The target is an HTH-type transcriptional regulator from an Armatimonadota bacterium.

Target sequence: MSSSWGINRTMAQIHALLFITGQALEVNEIMDRLQISRGNASMNLRELMDWGIVRRFRQPGDRKDTYVSETDPYQMFLRVVRERKRREIDPTADAIREVLGKLPESDPDEEVKGLRTRLFALLEIFDLIDIAYNQVFGSEIGVDEIRDLVRNTKLDKLAMKREISS

Starting minibinder sequence: SKLRELLERAAEAAKNFPDPEVAEYAEFFIRILLIIGGDDDDEEDEEAAEAYLEVMLKLLEEEEEEEAQ

Structure prediction before any mutation:
């Protein structure tokens, strides 16, 4: 199955339906409202549950599962960031640490010294991200700071891409 | 951009949404996805954000039509 990062189009549609309505919906209802197949709905509901932003309920005696969005926006945000950090950031930092551990500290080869310096600089950036994550998302105070950051960020991703590639 | 236009439309429609905090939190969630989105495919994150907004706008339109009837 795909190892892609991020929330795909159908995952976003299902989450928006559940979050905006606040309703607990069965798979058939999700299929009807979004005009998607059962397989597509079931697969994306599984992903949303793996991210921890959708939960499944089954009442005793009921034969049908219903799905509901996490209703606390702060918790939704923390779980999305945690999943992103877990799936991409942490493994990348660990890979860099492993490579650094295999490079000799005192090798006189200038290419090895240069590689070691560049890898250390990259790891420092990831360490800063980890520190920021723990300071902001280890407490409730960080939510307001994140909201301010989001509100001050340009909505146009093309402007962000132009800035990066120049 | 299309995303900025959709967000502006969602914010305007949200003024009439019964629970404006839900609309604000949806916008907050979408902005977070854009900031911390995937390293490899910005197009996928933008497409997901647009799909989220389109569902939100459709639900707001459906609620307005039901109240008018």
């Amino acid at each position: 199955m795909s190892s892609s990062w991020g929330i795909n189009r159908t995952m976003a549609q299902i989450h928006a339906l559940l979050f905006i309505t606040g309703q607990a919906l069965e798979v058939n209802e999700i299929m009807d409202r979004l005009q998607i197949s059962r397989g597509n709905a079931s697969m994306n509901l599984r992903e949303l549950m793996d991210w921890g932003i959708v939960r499944r309920f089954r009442q005793p005696g009921d034969r049908k599962d219903t799905y509901v969005s996490e209703t606390d926006p702060y918790q939704m945000f923390l779980r999305v960031v945690r999943e992103r950090k877990r799936r991409e950031i942490d493994p990348t930092a660990d890979a860099i640490r492993e490579v650094l551990g295999k490079l000799p500290e005192s090798d006189p080869d200038e290419e090895v010294k240069g590689l070691r310096t560049r890898l250390f600089a990259l790891l420092e950036i990831f360490d800063l991200i980890d520190i920021a994550y723990n300071q902001v998302f280890g407490s409730e105070i960080g939510v307001d700071e994140i909201r301010d950051l989001v509100r001050n960020t340009k909505l146009d991703k093309l402007a962000m891409k132009r800035e990066i590639s120049s | 951009s299309k995303l900025r236009e959709l967000l502006e439309r969602a914010a305007e429609a949200a003024k009439n949404f019964p629970d404006p905090e839900v609309a604000e939190y949806a916008e907050f969630f979408i902005r977070i996805l854009l900031i911390i989105g995937g390293d490899d495919d910005d197009e996928e994150d933008e497409e997901a954000a647009e799909a989220y907004l389109e569902v939100m706008l459709k639900l707001l339109e459906e609620e307005e039509e039901e109240e008018a009837q």

Every structure and binding outcome here was computed, not measured.

The first mutant, D45I+L59V, improved predicted affinity over the starting design and became the parent. Both mutations sat in the binder's third helix. L59 had rested against the target's L17, I20 and T21, and the shorter valine kept I20 and T21. D45 had only grazed target G6, and isoleucine found no lasting partner. The binder also shifted, bringing its L60 onto target I20. That nonpolar contact may have helped, but neither mutation could be credited alone.

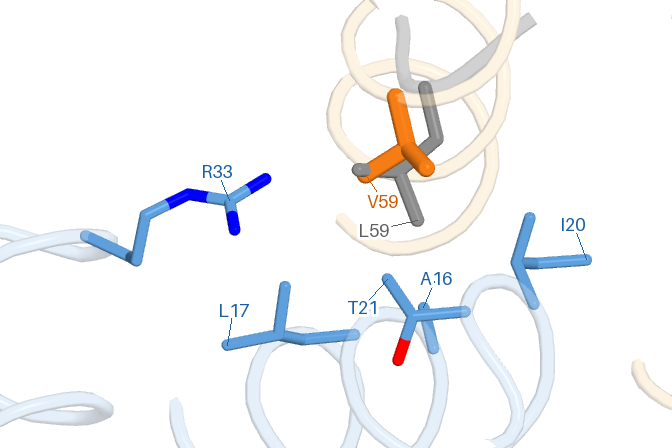
L59V near target L17, I20 and T21, with the old side chain gray, the new one orange and target residues blue. Each close-up shows one of several predicted models, with close polar atoms joined by dashes; only those that persist from model to model count as bonds in the text.

K15E+E64A was predicted to bind more weakly than the parent and was dropped. Neither K15, in the binder's first helix, nor E64, in its third, had steadily touched the target, yet the mutant could not be placed reliably. The contacts did not explain why.

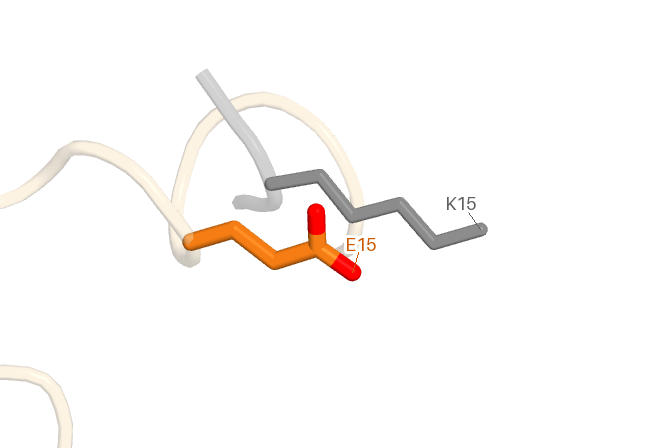
K15E, with no target residue close enough to draw.

Judged against the parent, Y52M had a looser modelled hold and was discarded. The binder's third-helix tyrosine had leaned on target A16, and with methionine there was no dependable binding arrangement. A broad, rigid ring may cover the surface around a small alanine better than a flexible chain does.

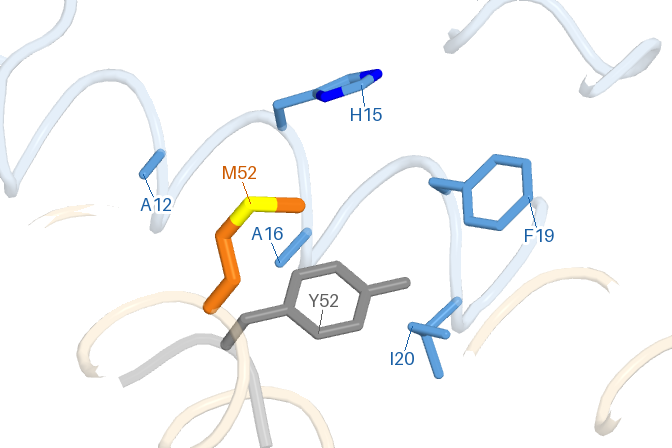
Y52M beside target A12, H15, A16, F19 and I20.

With G38E+A51G, the binder was expected to bind more tightly, making this the new parent. In the third helix, A51 had pressed against target R9 and Q13, whereas glycine hydrogen-bonded to Q13 through its backbone. Removing the methyl group may have allowed a closer approach. In the binder's loop, G38 had brushed target R84, but glutamate made no stable contact.

As the binder moved, its I36 and D40 engaged target W5, and D40 formed a salt bridge with target R84. The binder's R31 and L60 lost their packing, and I36 lost its backbone hydrogen bond to R84.

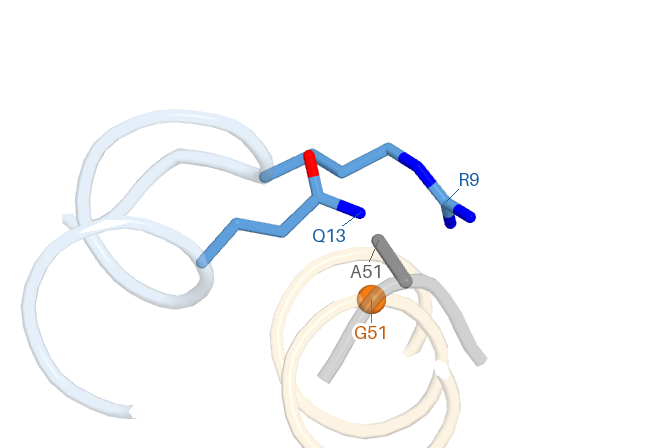
A51G next to target R9 and Q13.

Predicted affinity fell sharply for Y25F+Y52F+L60K, so the parent stayed. In the binder's second helix, Y25 had lain against target F19 and P73. Binder Y52 had covered target A12, H15 and A16 and hydrogen-bonded to H15, while binder L60 had no regular partner. Phenylalanine lacks tyrosine's hydroxyl, so losing that bond was a plausible cause, but the mutations came together and yielded no trustworthy complex.

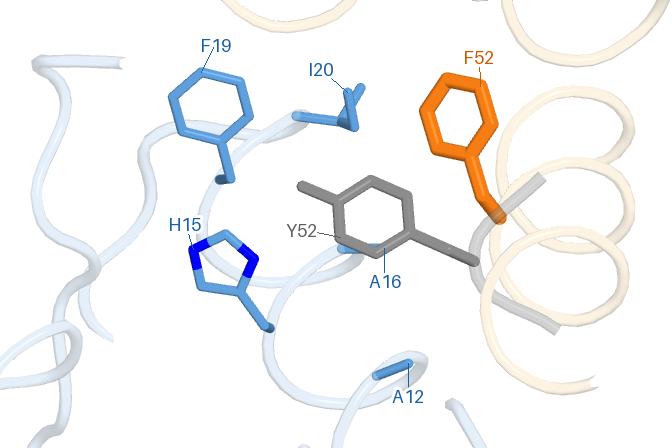
Y52F laid onto the parent's pose, near target A12, H15 and A16.

E24Y was computed to bind more strongly than the parent and was carried forward. Neither side chain at this second-helix position held a steady target contact. Elsewhere, binder F29 gained target F19 and lost V80, binder E54 hydrogen-bonded to target Q13, and binder I32 left target F77. The benefit appeared indirect, with no clear explanation in the contacts.

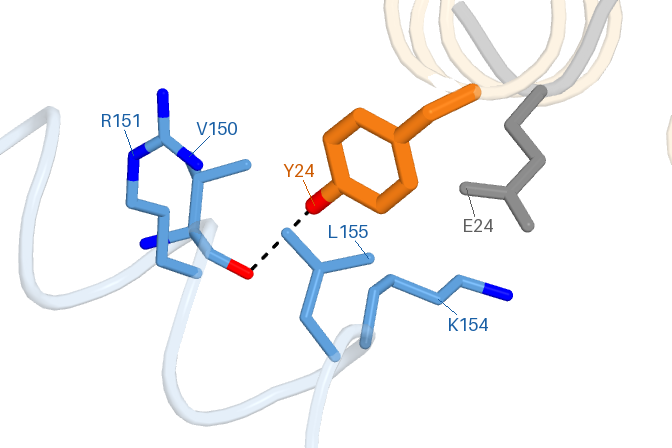
E24Y with target V150, R151, K154 and L155.

Next to the parent's, the predicted grip of E21N+Y52R+K58M was far looser, and the mutant was set aside. Binder E21 had no lasting contact, but Y52 had hydrogen-bonded to target H15, and binder K58 to the backbone of target R33. No reliable arrangement emerged. Methionine cannot donate lysine's hydrogen bond, and charged arginine probably suited the patch around target A12 and A16 poorly.

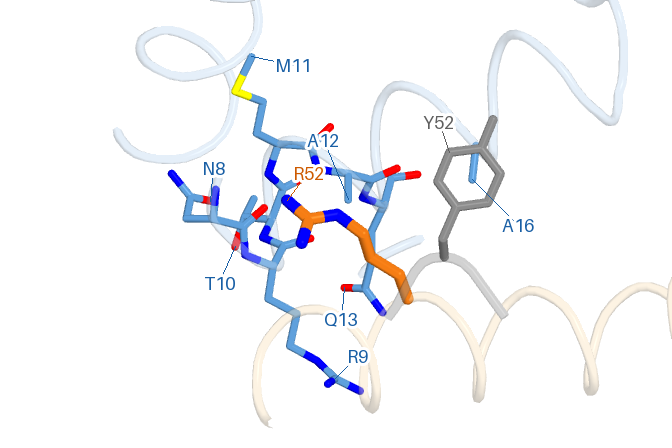
Y52R laid onto the parent's pose, near target R9, A12, Q13 and A16.

Once A11L was introduced, modelled binding became much looser, and the mutation was not kept. Neither residue at this first-helix position consistently touched the target, but binder G51 lost its hydrogen bond to target Q13. The bulkier leucine may have disturbed how the binder's own helices fitted together.

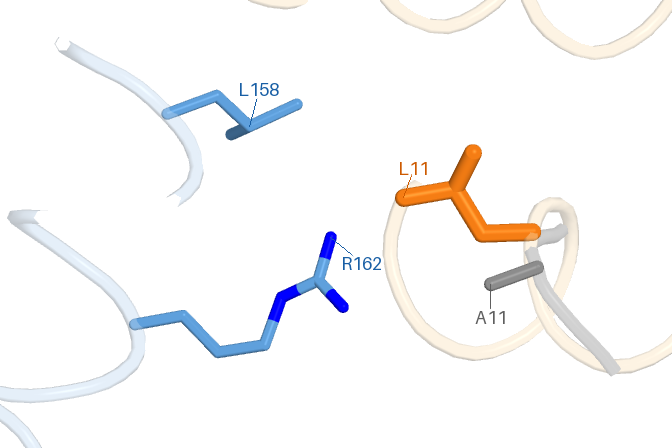
A11L with target L158 and R162, the old binder laid onto the new pose.

E44L diminished predicted affinity and was rejected. The binder's glutamate had nestled against target S3 and N8 and hydrogen-bonded to the S3 backbone, while leucine merely skimmed target S4. The binder shifted, its A26 leaving target I20 and its F29 leaving target F19 and M76. A polar side chain seemed better suited to this serine-rich end of the target.

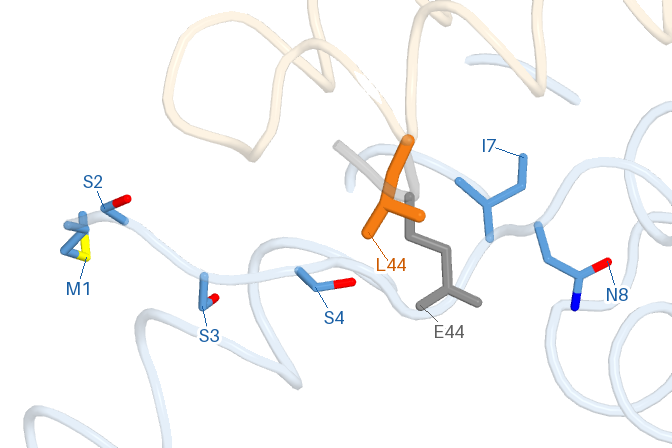
E44L near target S2, S3, S4 and N8.

Y25N+F28V was predicted to bind more strongly and took over as parent. Both mutations replaced second-helix rings with smaller side chains. N25 retained contact with target F19 and P73 and added a hydrogen bond to the backbone of target T71. Binder position 28 moved from target F77 to P73 and Y74, while binder I32 regained F77.

Smaller residues may have let the helix settle better here, outweighing the contacts that binder A26, L33 and E54 lost. Neither mutation was tested alone.

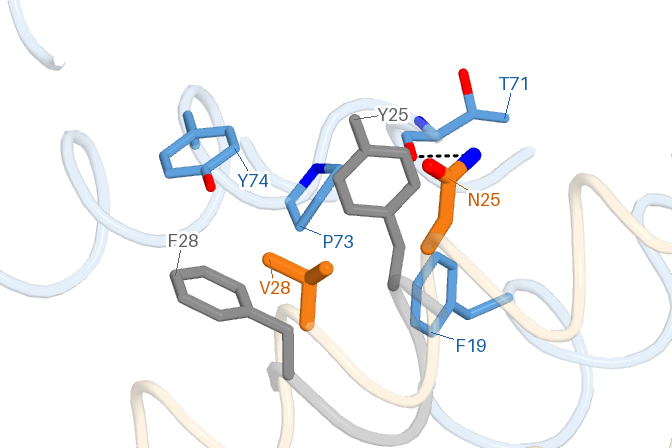
Y25N+F28V with target F19, T71, P73 and Y74, the old binder laid onto the new pose.

The computed hold of I30V was about as firm as that of the parent, which stayed in place. Neither isoleucine nor valine at this second-helix position steadily engaged the target. The binder shifted and its D40 gained a salt bridge with target R84, without evident benefit.

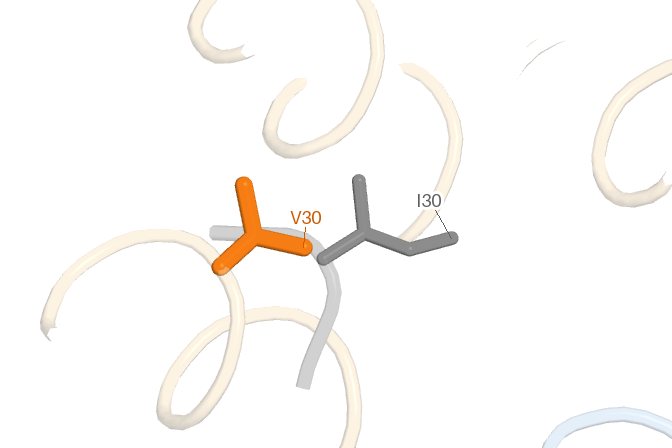
I30V, with no target residue near enough to show.

With A23R, the binder was expected to bind far more loosely, so alanine stayed. This second-helix position had no regular target contact either way. The binder moved, however, bringing its R31 and I35 onto target V150 while pulling its F17 off target I20 and its N25 off target T71 and P73. A long, charged side chain may have been hard to accommodate within the binder.

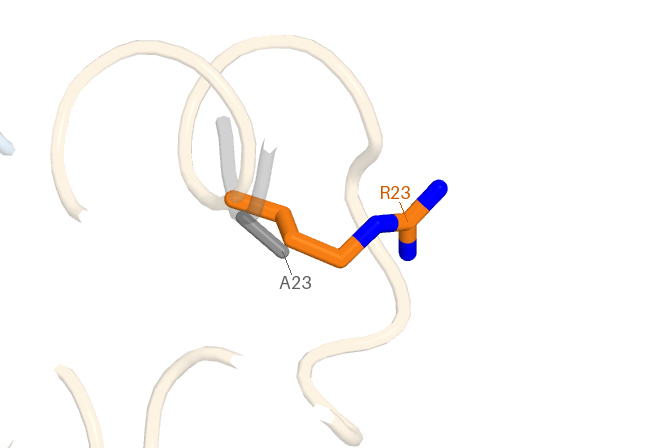
A23R, the old binder laid onto the new pose, with no target residue in drawing range.

Predicted affinity dropped steeply for I30V+E67L, which was discarded. Neither position held on to the target before or after, yet the binder shifted. Its F29 left target F19, and its G51 and Y52 lost their hydrogen bonds to target Q13 and H15. Because I30V alone had been roughly neutral, suspicion fell on E67L, near the end of the third helix, or on the combination.

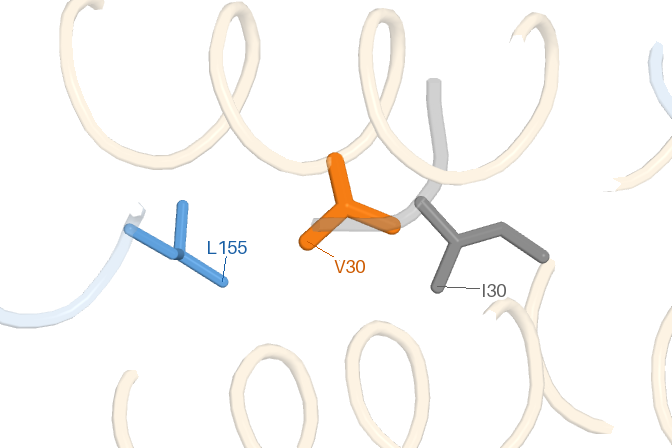
I30V with target L155.

D40F+G51N bound far more weakly than the parent in the predictions and went no further. The binder's loop residue D40 had hydrogen-bonded to target W5, and its G51 backbone to target Q13. The mutant could not be positioned with confidence. Phenylalanine's side chain cannot replace aspartate's polar interactions, and asparagine may have crowded the close approach at position 51. Either could have been responsible.

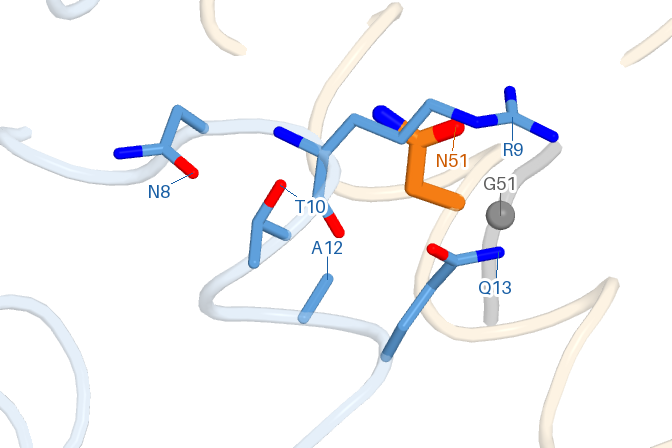
G51N laid onto the parent's pose, near target R9, A12 and Q13.

Compared with the parent, I30V+E63R had a much looser predicted hold and was dropped. In the binder's third helix, E63 had lacked a stable partner, whereas arginine hydrogen-bonded to the backbone of target T21. Position 30 remained unengaged. Meanwhile, binder N25 and G51 lost their hydrogen bonds to target T71 and Q13, and binder E44 left target S3. The new bond apparently did not make up for them.

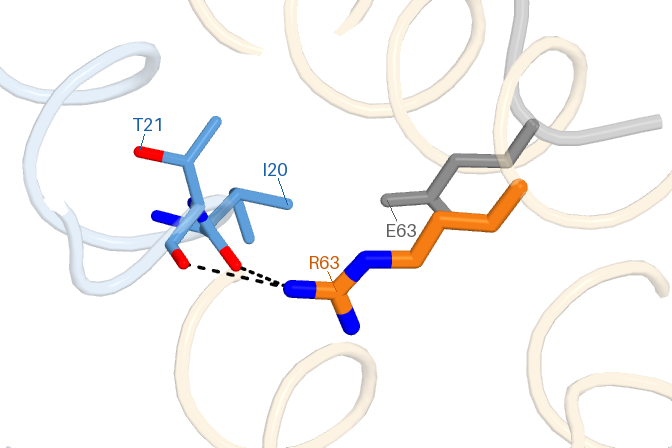
E63R beside target I20 and T21.

Introducing I35L+E63R loosened modelled binding greatly, leaving the parent unchanged. Second-helix position 35 had no steady contact with either residue, and R63 only brushed target I20 and T21. The shifted binder gained a salt bridge from its E50 to target R9, but its N25, V28 and F29 lost contacts with target T71, P73 and F19, respectively. Both mutants containing E63R fared poorly, which implicated the arginine without isolating it.

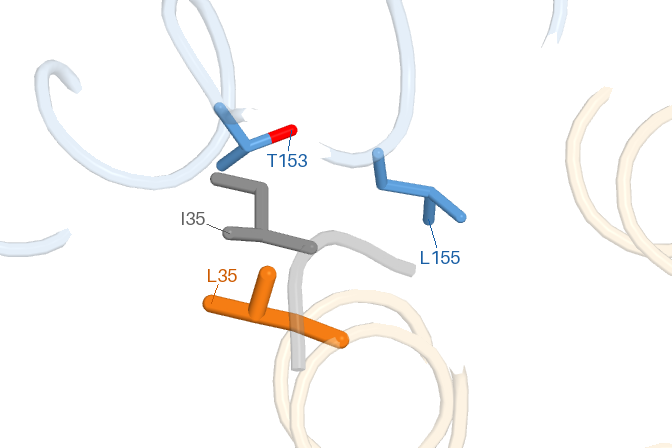
I35L with target T153 and L155, the old binder laid onto the new pose.

V22I+I32M+I45L raised predicted affinity and became the parent. In the second helix, I22 kept valine's contact with target I20, and M32 reached target P73 as well as Y74 and F77. In the third, L45 kept target W5 but gave up S3. Binder F29 also gained target F77, and binder L33 gained target W5 and V80. Flexible methionine can mould itself around rings, and fuller nonpolar packing probably helped, though the credit belonged to the set.

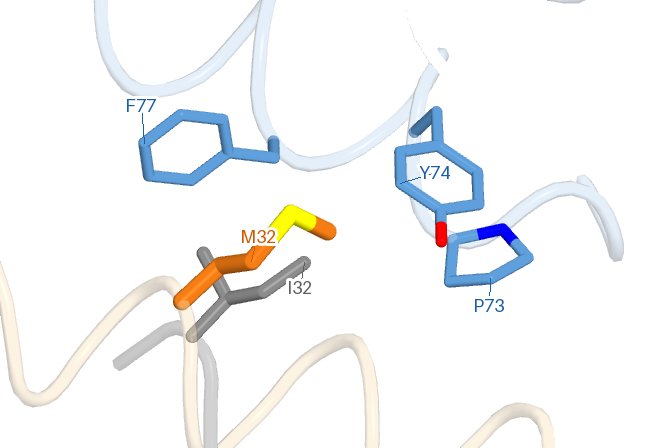
I32M against target P73, Y74 and F77.

F17Y+A48E was computed to bind much more weakly and was rejected. The binder's loop residue F17 had rested on target I20, a contact tyrosine did not maintain. Third-helix A48 had lightly touched target I7, N8, R9 and A12, while glutamate lay against I7, hydrogen-bonded to its backbone and formed a salt bridge with target R84. But the binder shifted, separating its N25 from target T71 and P73 and its A26 from target F19. Those losses may have outweighed the polar gains.

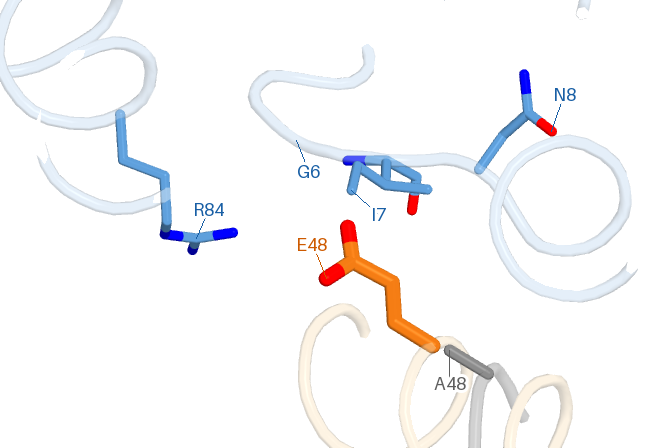
A48E with target G6, I7, N8 and R84, the old binder laid onto the new pose.

The predicted grip of F17V+D42N was neither clearly firmer nor looser, and the parent was retained. Both mutations lay in binder loops. Valine preserved the contact with target I20, suggesting that a ring was not essential there. D42 had touched target S3 and hydrogen-bonded to the S4 backbone, while asparagine bonded to the S3 backbone instead. Binder V55 gained target L34, and binder D40 and G51 lost their links to target R84 and Q13.

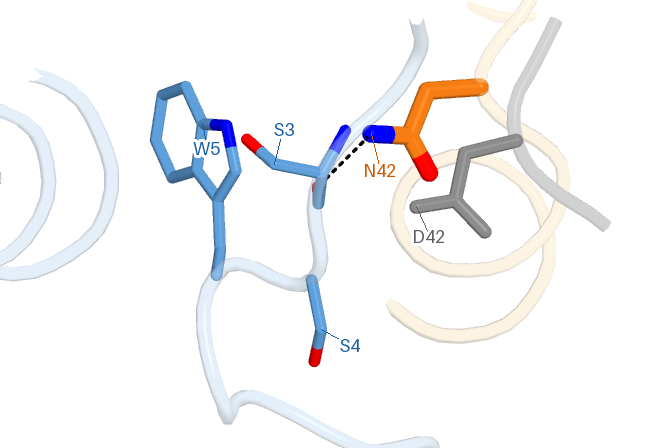
D42N near target S3, S4 and W5.

The best design overall was therefore the parent made by V22I+I32M+I45L. Relative to the start, it carried V22I+E24Y+Y25N+F28V+I32M+G38E+D45L+A51G+L59V, and it was predicted to bind far better, with a confidently modelled interface.

Final sequence: SKLRELLERAAEAAKNFPDPEIAYNAEVFIRMLLIIGEDDDDEELEEAAEGYLEVMLKVLEEEEEEEAQ

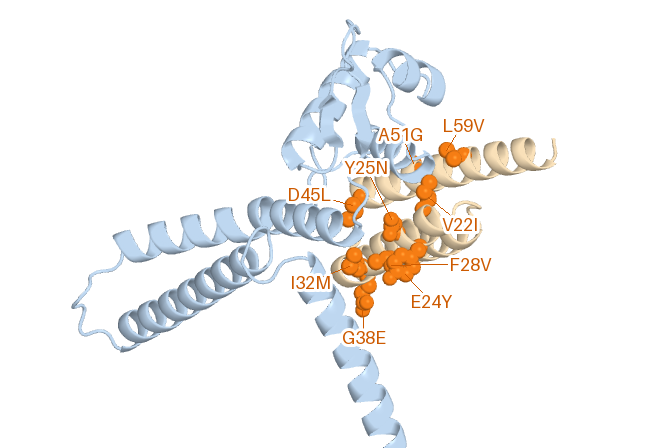
The final complex, with the target pale blue, the binder pale orange and side chains that differ from the start as orange spheres.

Against this target, the predictions favored broad nonpolar packing from two binder helices. On the second helix, V28, F29 and M32 covered the target's ring-rich patch of F19, P73, Y74 and F77, with aromatic F29 reaching most widely. Binder F17, I22, M56 and V59 surrounded target I20, while binder L33, I36 and L45 met target W5. On the third helix, the preferred pairing was a tiny glycine at 51, beside target Q13, and a tyrosine at 52, covering target A12 and A16 and hydrogen-bonding to H15.

Around that core, the predictions favored polar side chains: binder N25 for the target's T71 backbone, D42 and E44 for its serine-rich end, and acidic D40, E54 and E62 for target R84, R9 and R33.

They disfavored every mutant that replaced binder Y52, along with leucine at 44, the bulkier replacements for A11 and A23, and both combinations containing E63R. An added hydrogen bond or salt bridge was no guarantee of better predicted binding when established contacts slipped elsewhere.